Target, an ABM domain-containing protein from Rhodobacterales: MGIARIRMIDFFNAEDSHAFEKEYVKIAGSLLPLATNLIMTRTSDESLLHIAIYNNEQDADASLAPIQKFMSEYQKLFKDTMYLHGPVSLNHVKLDEG

Starting binder, a nanobody: QVQLQESGGGLVQAGGSLRLSCKASGIIFSLYVMTWYRQAPGKERELVALINTRGDIKTVDSVKGRFTISRDNVQNTVYLEMNNLKPEDTAVYYCNAVNKNTDDDYWGQGTQVTVSS

Computed backbone of the complex, before any changes:
């Protein structure tokens, strides 16, 4: 059963949120190699929503230290962070053939 | 103030055993996923074994069957029982505590384990 880890981040200002987004997109795959899906969406100029999906809870737990070390380096930029998690009941992905 | 304090490292001959301990203070220990990492000179820090808040365990293949992680939520301590030690197990071993509901990422100072041939 898949596990989702969800992080909603509000930033103090738009410039920092866009700079963070740009940096994270470059490294996310190498930072969280156990994730089967990494999804990040911009919900406002000052906010991002991130979803990581794992095959099992042990992989999700093993991913906590690397992501939290990365986040701690940027936490001064965060006005607020909200954490959600739970089992994945639907993950429908269509392959884009081009 | 959060502190993670490792102990139990040392010098041991190949085939020997050691038990590492990591005592935590300043956190609600039962809410934290506890992990042992190790770092050999010139190498990246690597996960060795993890025990989550429910007691589920993940152990890397290279130490499976030889190392056992456990936790004592009364004593706020996580253990790594290391048996049949090999020279390739030589490293500084670090205790880590993380909580999936925060950005907290706590590390101990490390304890040296040296396995002679």
């Amino acid at each position: 059963m898949g596990i989702a880890r969800i992080r909603m981040i509000d930033f103090f200002n738009a410039e920092d949120s866009h700079a963070f987004e740009k940096e994270y997109v470059k490294i996310a795959g190498s930072l969280l190699p156990l994730a089967t899906n990494l999804i990040m969406t911009r919900t406002s100029d000052e906010s991002l929503l991130h979803i990581a999906i794992y095959n099992n809870e042990q992989d999700a737990d093993a991913s906590l230290a690397p992501i939290q070390k990365f986040m701690s380096e940027y936490q001064k930029l965060f006005k607020d962070t909200m954490y959600l998690h739970g089992p994945v009941s639907l993950n429908h992905v269509k392959l884009d053939e081009g | 103030q959060v502190q993670l304090q490792e102990s139990g490292g040392g010098l041991v001959q190949a085939g020997g055993s050691l038990r590492l301990s990591c005592k935590a203070s300043g956190i609600i220990f039962s809410l934290y996923v506890m992990t042992w990492y190790r770092q050999a000179p010139g190498k990246e820090r690597e996960l060795v074994a993890l025990i989550n808040t429910r007691g589920d365990i993940k152990t890397v293949d290279s130490v499976k069957g030889r190392f056992t992680i456990s936790r004592d939520n009364v004593q706020n301590t996580v253990y790594l029982e290391m048996n049949n030690l090999k020279p390739e197990d030589t490293a500084v071993y670090y205790c880590n505590a993380v909580n999936k509901n925060t950005d907290d990422d706590y590390w101990g100072q490390g304890t040296q384990v040296t396995v002679s041939s």

The site on the target combines a helical stretch from E57 to M71, strand residues R5, R7, Y83 and H85, and the loop residue L34. The nanobody meets it with its three variable loops (CDR1, CDR2 and CDR3) and part of its framework. Residues are numbered sequentially along each chain, not by an antibody scheme. All structures and binding effects here are computed, not measured, and may be mistaken. Each design mutates the parent sequence, meaning the best binder up to that point.

What does D103L, in CDR3, do to the interaction with the target?

It is predicted to tighten it. The binder's D103 forms a salt bridge with target R7 and a hydrogen bond with target Y83. Leucine gives up both, but still lies against Y83 and gains side-chain contact and a backbone hydrogen bond with target Q68. The surrounding loop readjusts: binder K100 and N101 gain hydrogen bonds to target Y83 and H85, while binder V98 and N99 let go of Q68. Burying a carboxylate means stripping away its water, so a nonpolar side chain may suit this spot better even at the price of a salt bridge. D103L joins the parent sequence.

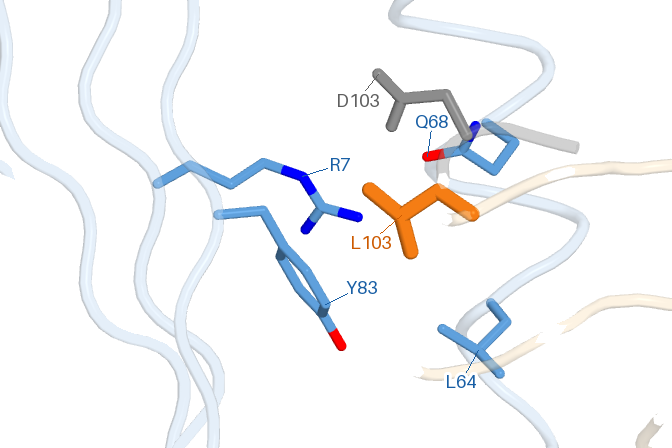
D103L near target R7, L64, Q68 and Y83, with the old binder overlaid on the new pose, the old side chain gray, the new one orange and target residues blue. Each close-up shows one of several predicted models, with close polar atoms joined by dashes; some don't hold up in repeat predictions, and the text doesn't count them.

Is binding stronger or weaker with N101G, also in CDR3?

Weaker, by prediction. The binder's N101 hydrogen-bonds to target H85, whereas glycine only grazes target Y83. The backbone hydrogen bond between binder K100 and Y83 disappears too. In this version of the loop, glycine seems to remove useful bonds without supplying a replacement, and the parent sequence keeps N101.

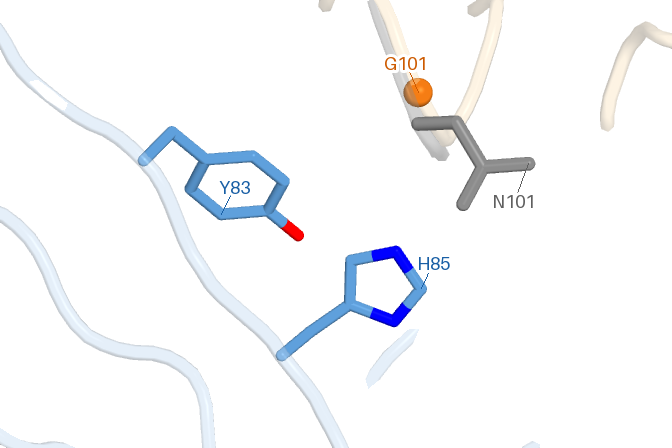
N101G beside target Y83 and H85.

Does I57F, in CDR2, leave binding increased, decreased or unchanged?

Predicted binding is sharply decreased. The binder's I57 makes only glancing contact with target Q58, yet with phenylalanine the complex can no longer be modelled reliably. So slight a contact does not explain the loss. Perhaps isoleucine supports the shape of CDR2 in a way that an aromatic ring cannot. I57 stays.

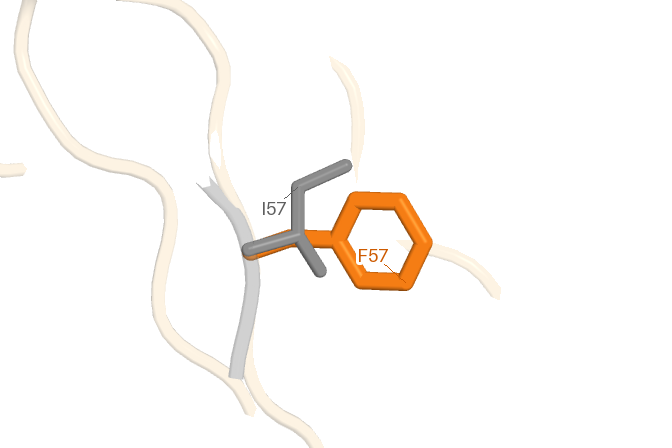
I57F, with no target residue near enough to be drawn.

Does K58V, in CDR2, compromise recognition of the target?

Yes, recognition is expected to suffer. The binder's K58 lies along target L34, Q58 and A62 and forms a salt bridge with target D59. Valine retains only the Q58 contact. Binder K100 picks up a salt bridge with target D61 and contact with L64, but these evidently do not compensate. Lysine probably serves twice here, its long carbon chain covering surface and its charged tip pairing with an acid. The mutation is dropped.

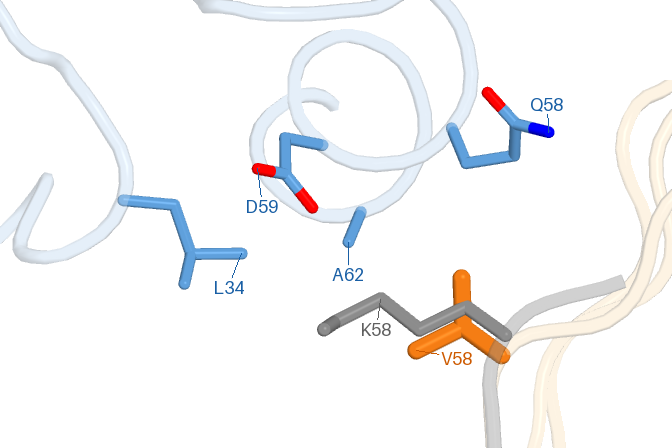
K58V among target L34, Q58, D59 and A62.

Is I57N, in CDR2, an upgrade?

No, it is a predicted downgrade. Asparagine brushes target Q58 just as isoleucine does, and the only contact lost is between the neighboring binder K58 and target L34. With both an aromatic and a polar replacement faring worse, isoleucine may matter indirectly, by holding its neighbors in place. The parent sequence keeps it.

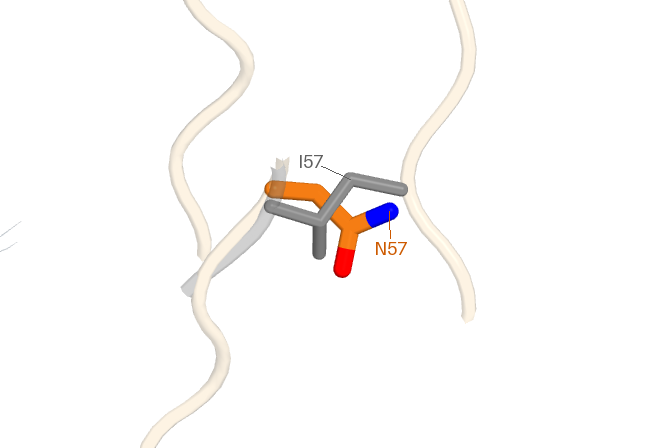
I57N, shown without target residues because none lies close enough.

How does L103E, in CDR3, affect the interaction?

It loosens the modelled interaction. Glutamate restores the salt bridge with target R7 and stays against Y83, but loses leucine's contact and backbone hydrogen bond with target Q68. Both acids tried at binder position 103 reach R7, and both fall behind leucine, which suggests that nonpolar contact is worth more here than charge pairing. L103 remains.

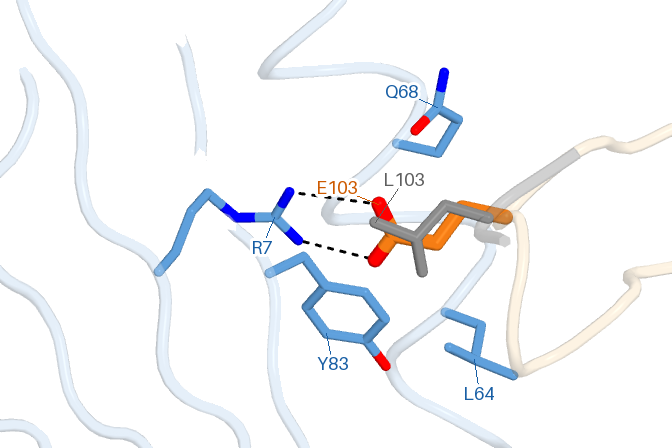
L103E with target R7, L64, Q68 and Y83.

Which word fits the binding of the CDR2 variant L50I, stronger or weaker?

Weaker is the prediction. The binder's L50 rests on target D61 and A62, while isoleucine reaches only A62. Binder L47 and K58 both lose A62, and new contacts appear from binder V33, T35 and L47 to target L64, A65 and P66, respectively. Isoleucine branches closer to the backbone than leucine does, and that difference appears to shift the nanobody into a poorer seat on the helix. L50 is retained.

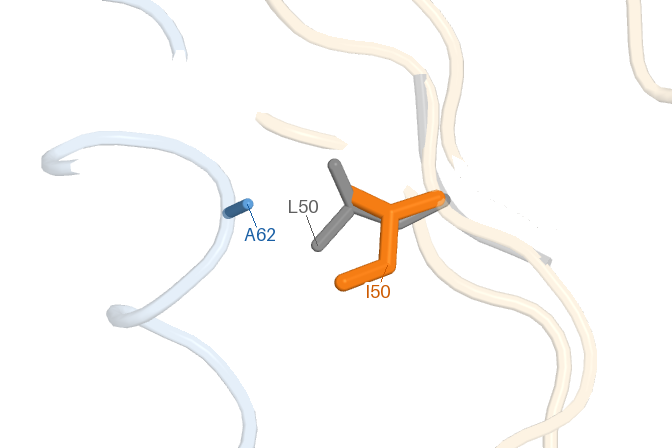
L50I next to target A62, with the old binder superimposed on the new pose.

With V33L, in CDR1, is binding increased, decreased or unchanged?

It is greatly decreased in the prediction. The binder's V33 sits against target D61, and the leucine variant yields no dependable model of the complex. There are thus no new contacts to inspect, but a plausible reading is that the space against the helix is too tight for a larger side chain. Valine stays.

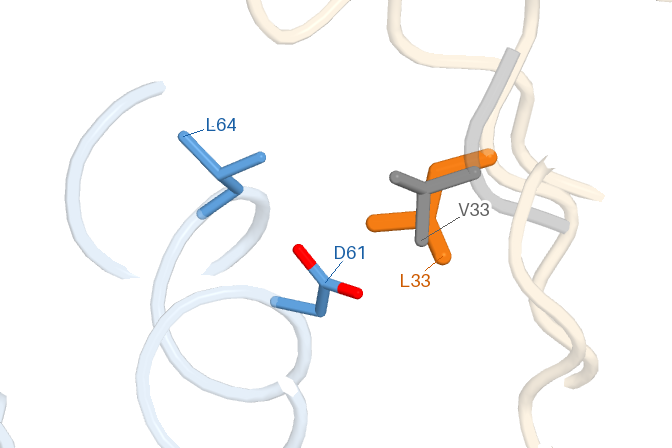
V33L facing target D61 and L64.

Is recognition compromised by N52S, in CDR2?

Yes, severely, according to the prediction. The binder's N52 hydrogen-bonds to target D61, and with serine the nanobody has no trustworthy placement on the target. Serine can also donate a hydrogen bond, but it is shorter and may not reach the carboxylate. The parent sequence keeps N52.

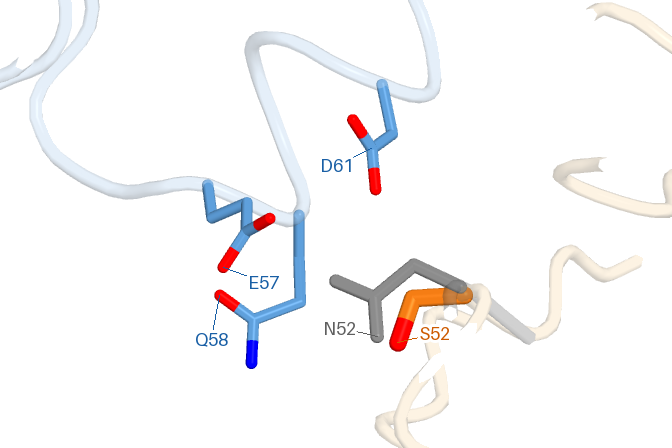
N52S near target E57, Q58 and D61.

Are V98I and K100H, made together in CDR3, an upgrade?

Yes, the pair is a predicted upgrade. The binder's V98 touches target L64, and the larger isoleucine extends to Q68 as well. Binder K100 has a salt bridge with target E57 and a backbone hydrogen bond with Y83. Histidine gives up the salt bridge, settles against target R5, L64 and H85, and hydrogen-bonds to Y83.

Elsewhere, binder L103 gains contact with target R7 but loses its backbone bond to Q68, which binder D105 now touches and hydrogen-bonds. Binder N101 loses its bond to H85, and binder K58 leaves L34. A closer fit between the target's helix and strands may explain the gain, though neither mutation can be credited alone. Both enter the parent sequence.

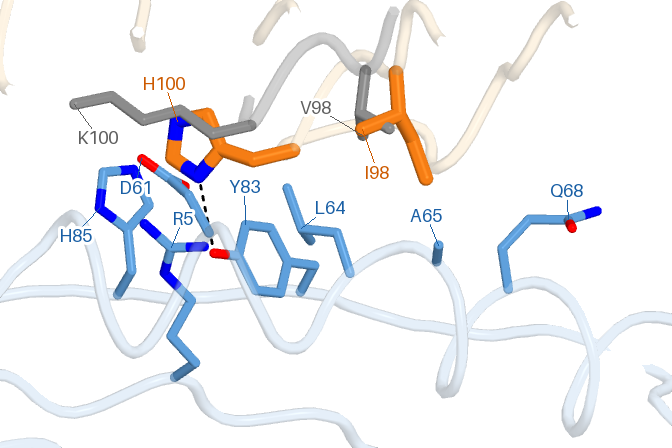
V98I and K100H among target R5, D61, L64, A65, Q68, Y83 and H85.

What does I98L, in CDR3, do to the interaction?

It is predicted to loosen it drastically. The binder's I98 lies against target L64 and Q68, but with leucine no convincing bound arrangement emerges. The two side chains are equal in size and similarly nonpolar, so shape is the likely issue. Valine and isoleucine, both accommodated here, branch at the beta carbon, and leucine does not. I98 stays.

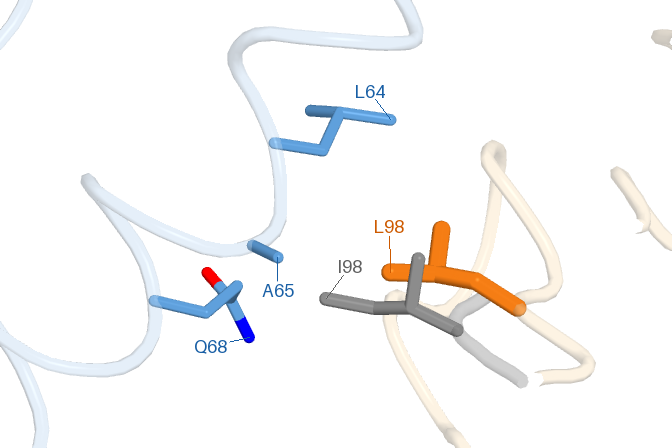
I98L alongside target L64, A65 and Q68.

Does V33I, in CDR1, make binding stronger or weaker?

Weaker, as computed. The binder's V33 now touches both target D61 and L64, while isoleucine keeps only D61. Binder H100 loses contact with target R5 and L64 and trades its hydrogen bond to Y83 for a backbone one. Binder N101 regains its bond to H85, but binder D56 comes near the like-charged target E57. As with leucine at position 33, extra bulk seems to disturb a close fit, so V33 remains.

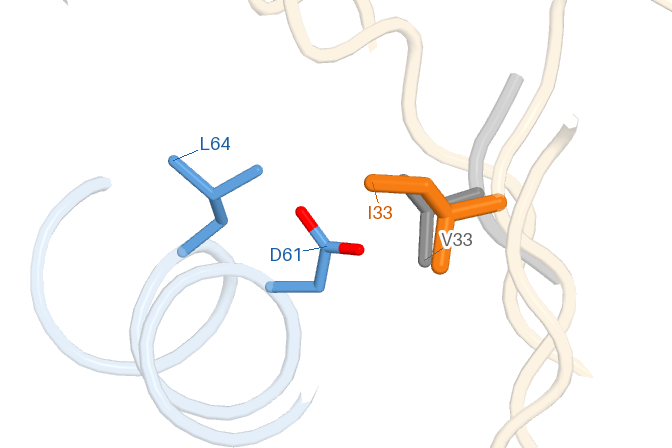
V33I against target D61 and L64.

Made in the current parent sequence, does N101G leave binding increased, decreased or unchanged?

Predicted binding is increased. In this CDR3, the binder's N101 only skims target Y83 and H85, so there is little to lose. With glycine, binder positions 100 and 101 both form backbone hydrogen bonds with target R7, and binder L103 reaches target M71. Glycine's flexibility probably lets the loop draw closer to the strand. The same mutation hurt before I98 and H100 arrived, when asparagine still had a bond to H85, so its value depends on its neighbors. This time it is carried forward.

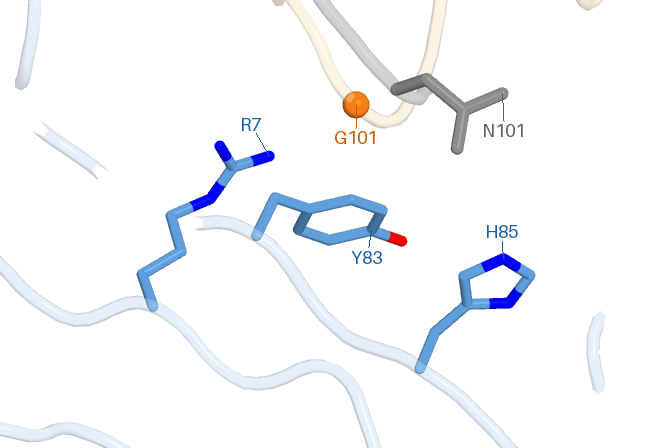
N101G with target R7, Y83 and H85.

Does D105A, in CDR3, compromise recognition?

No, recognition is expected to improve. The binder's D105 by now simply leans on target Q68, and alanine does the same. Binder I98 moves from Q68 to target A65, and binder L103 also leaves Q68. These small shifts do not clearly account for the gain, although removing a charge that has no partner on the target may make the surface easier to bury. D105A joins the parent sequence.

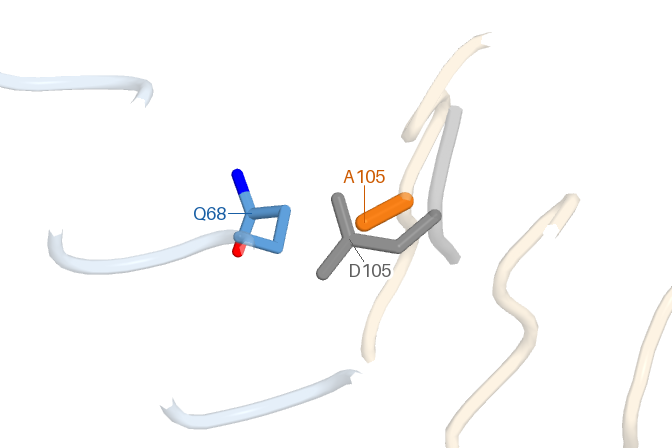
D105A beside target Q68.

Is the CDR3 combination of G101R and A105T an upgrade?

No, it is a large predicted downgrade. Arginine loses glycine's backbone hydrogen bond with target R7 and only grazes Y83 and H85, while threonine makes fainter contact with target Q68 than alanine does. Binder H100 loses target R5 and its backbone bond to R7, binder V33 loses L64, and binder D56 approaches the like-charged E57. New contacts from binder H100 to Y83 and L103 to Q68 do not make up for this. A bulky positive residue may be unwelcome near the target's arginines, but the two mutations' effects cannot be separated. Neither is kept.

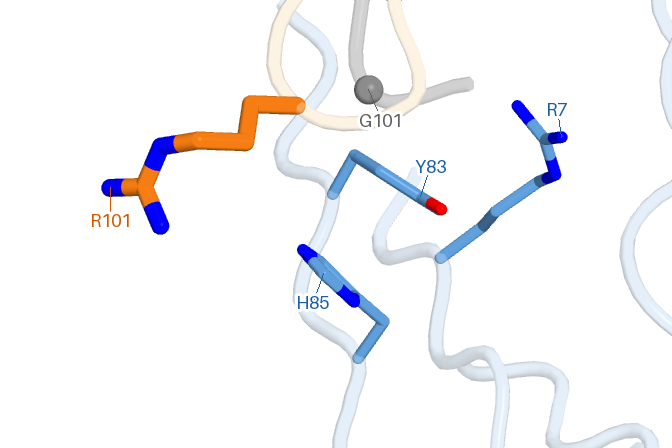
G101R near target R7, Y83 and H85.

What do G101D and L103D, together in CDR3, do to the interaction?

They are predicted to loosen it severely. In the parent sequence, binder G101 makes a backbone hydrogen bond with target R7, and binder L103 nestles against target R7, I67 and M71. With two aspartates, the model cannot place the nanobody with any certainty. Acids might look like natural partners for R7, but they likely cost both the close backbone approach and the nonpolar contact. This agrees with the earlier results at position 103, without showing which mutation does more harm. Both are discarded.

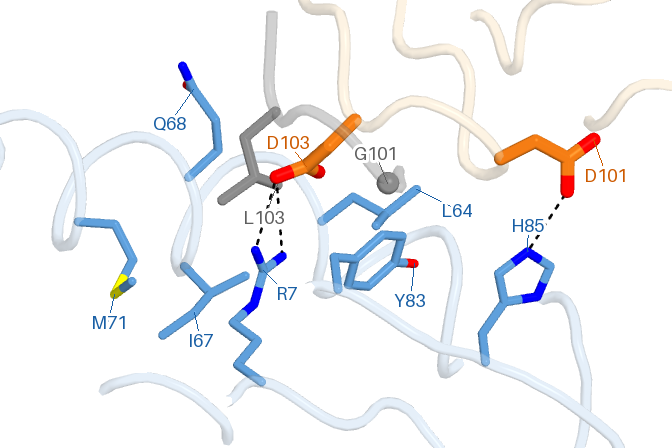
G101D and L103D amid target R7, L64, I67, Q68, M71, Y83 and H85.

The best design overall carries V98I, K100H, N101G, D103L and D105A, all in CDR3. It is predicted to bind far better than the starting nanobody, and its interface is modelled with confidence.

Its sequence: QVQLQESGGGLVQAGGSLRLSCKASGIIFSLYVMTWYRQAPGKERELVALINTRGDIKTVDSVKGRFTISRDNVQNTVYLEMNNLKPEDTAVYYCNAINHGTLDAYWGQGTQVTVSS

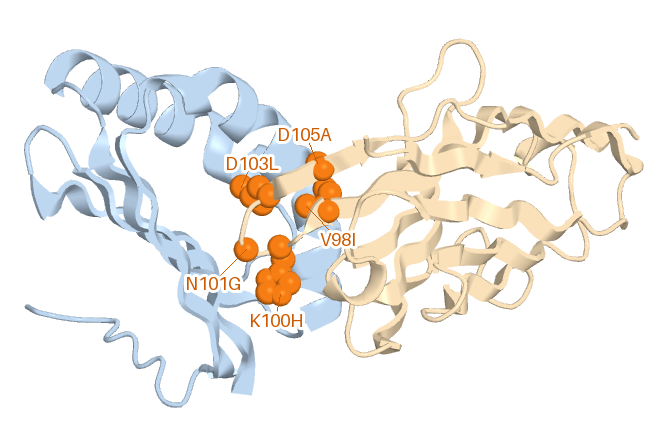
The final complex, with the target pale blue, the binder pale orange and the side chains that differ from the start as orange spheres.

Along the target's helix, the predictions favor a precise fit: a compact valine at binder position 33 against target D61 and L64, leucine at 50 over D61 and A62, asparagine at 52 to hydrogen-bond with D61, and lysine at 58 to pair with D59. They also favor isoleucine at binder position 57, although it hardly meets the target.

In CDR3, they favor a beta-branched nonpolar residue at 98 against target L64 and A65, tested as isoleucine together with a histidine at 100 that fits among R5, L64, Y83 and H85. With that pair present, glycine at 101 allows backbone bonding to target R7. Position 103 does best with leucine against R7, I67 and M71, and 105 with a small, uncharged alanine beside Q68. The predictions argue against acids at 103, extra bulk at 33, shorter side chains at 52 or 58, and swapping leucine and isoleucine at 50 or 98, however conservative that looks.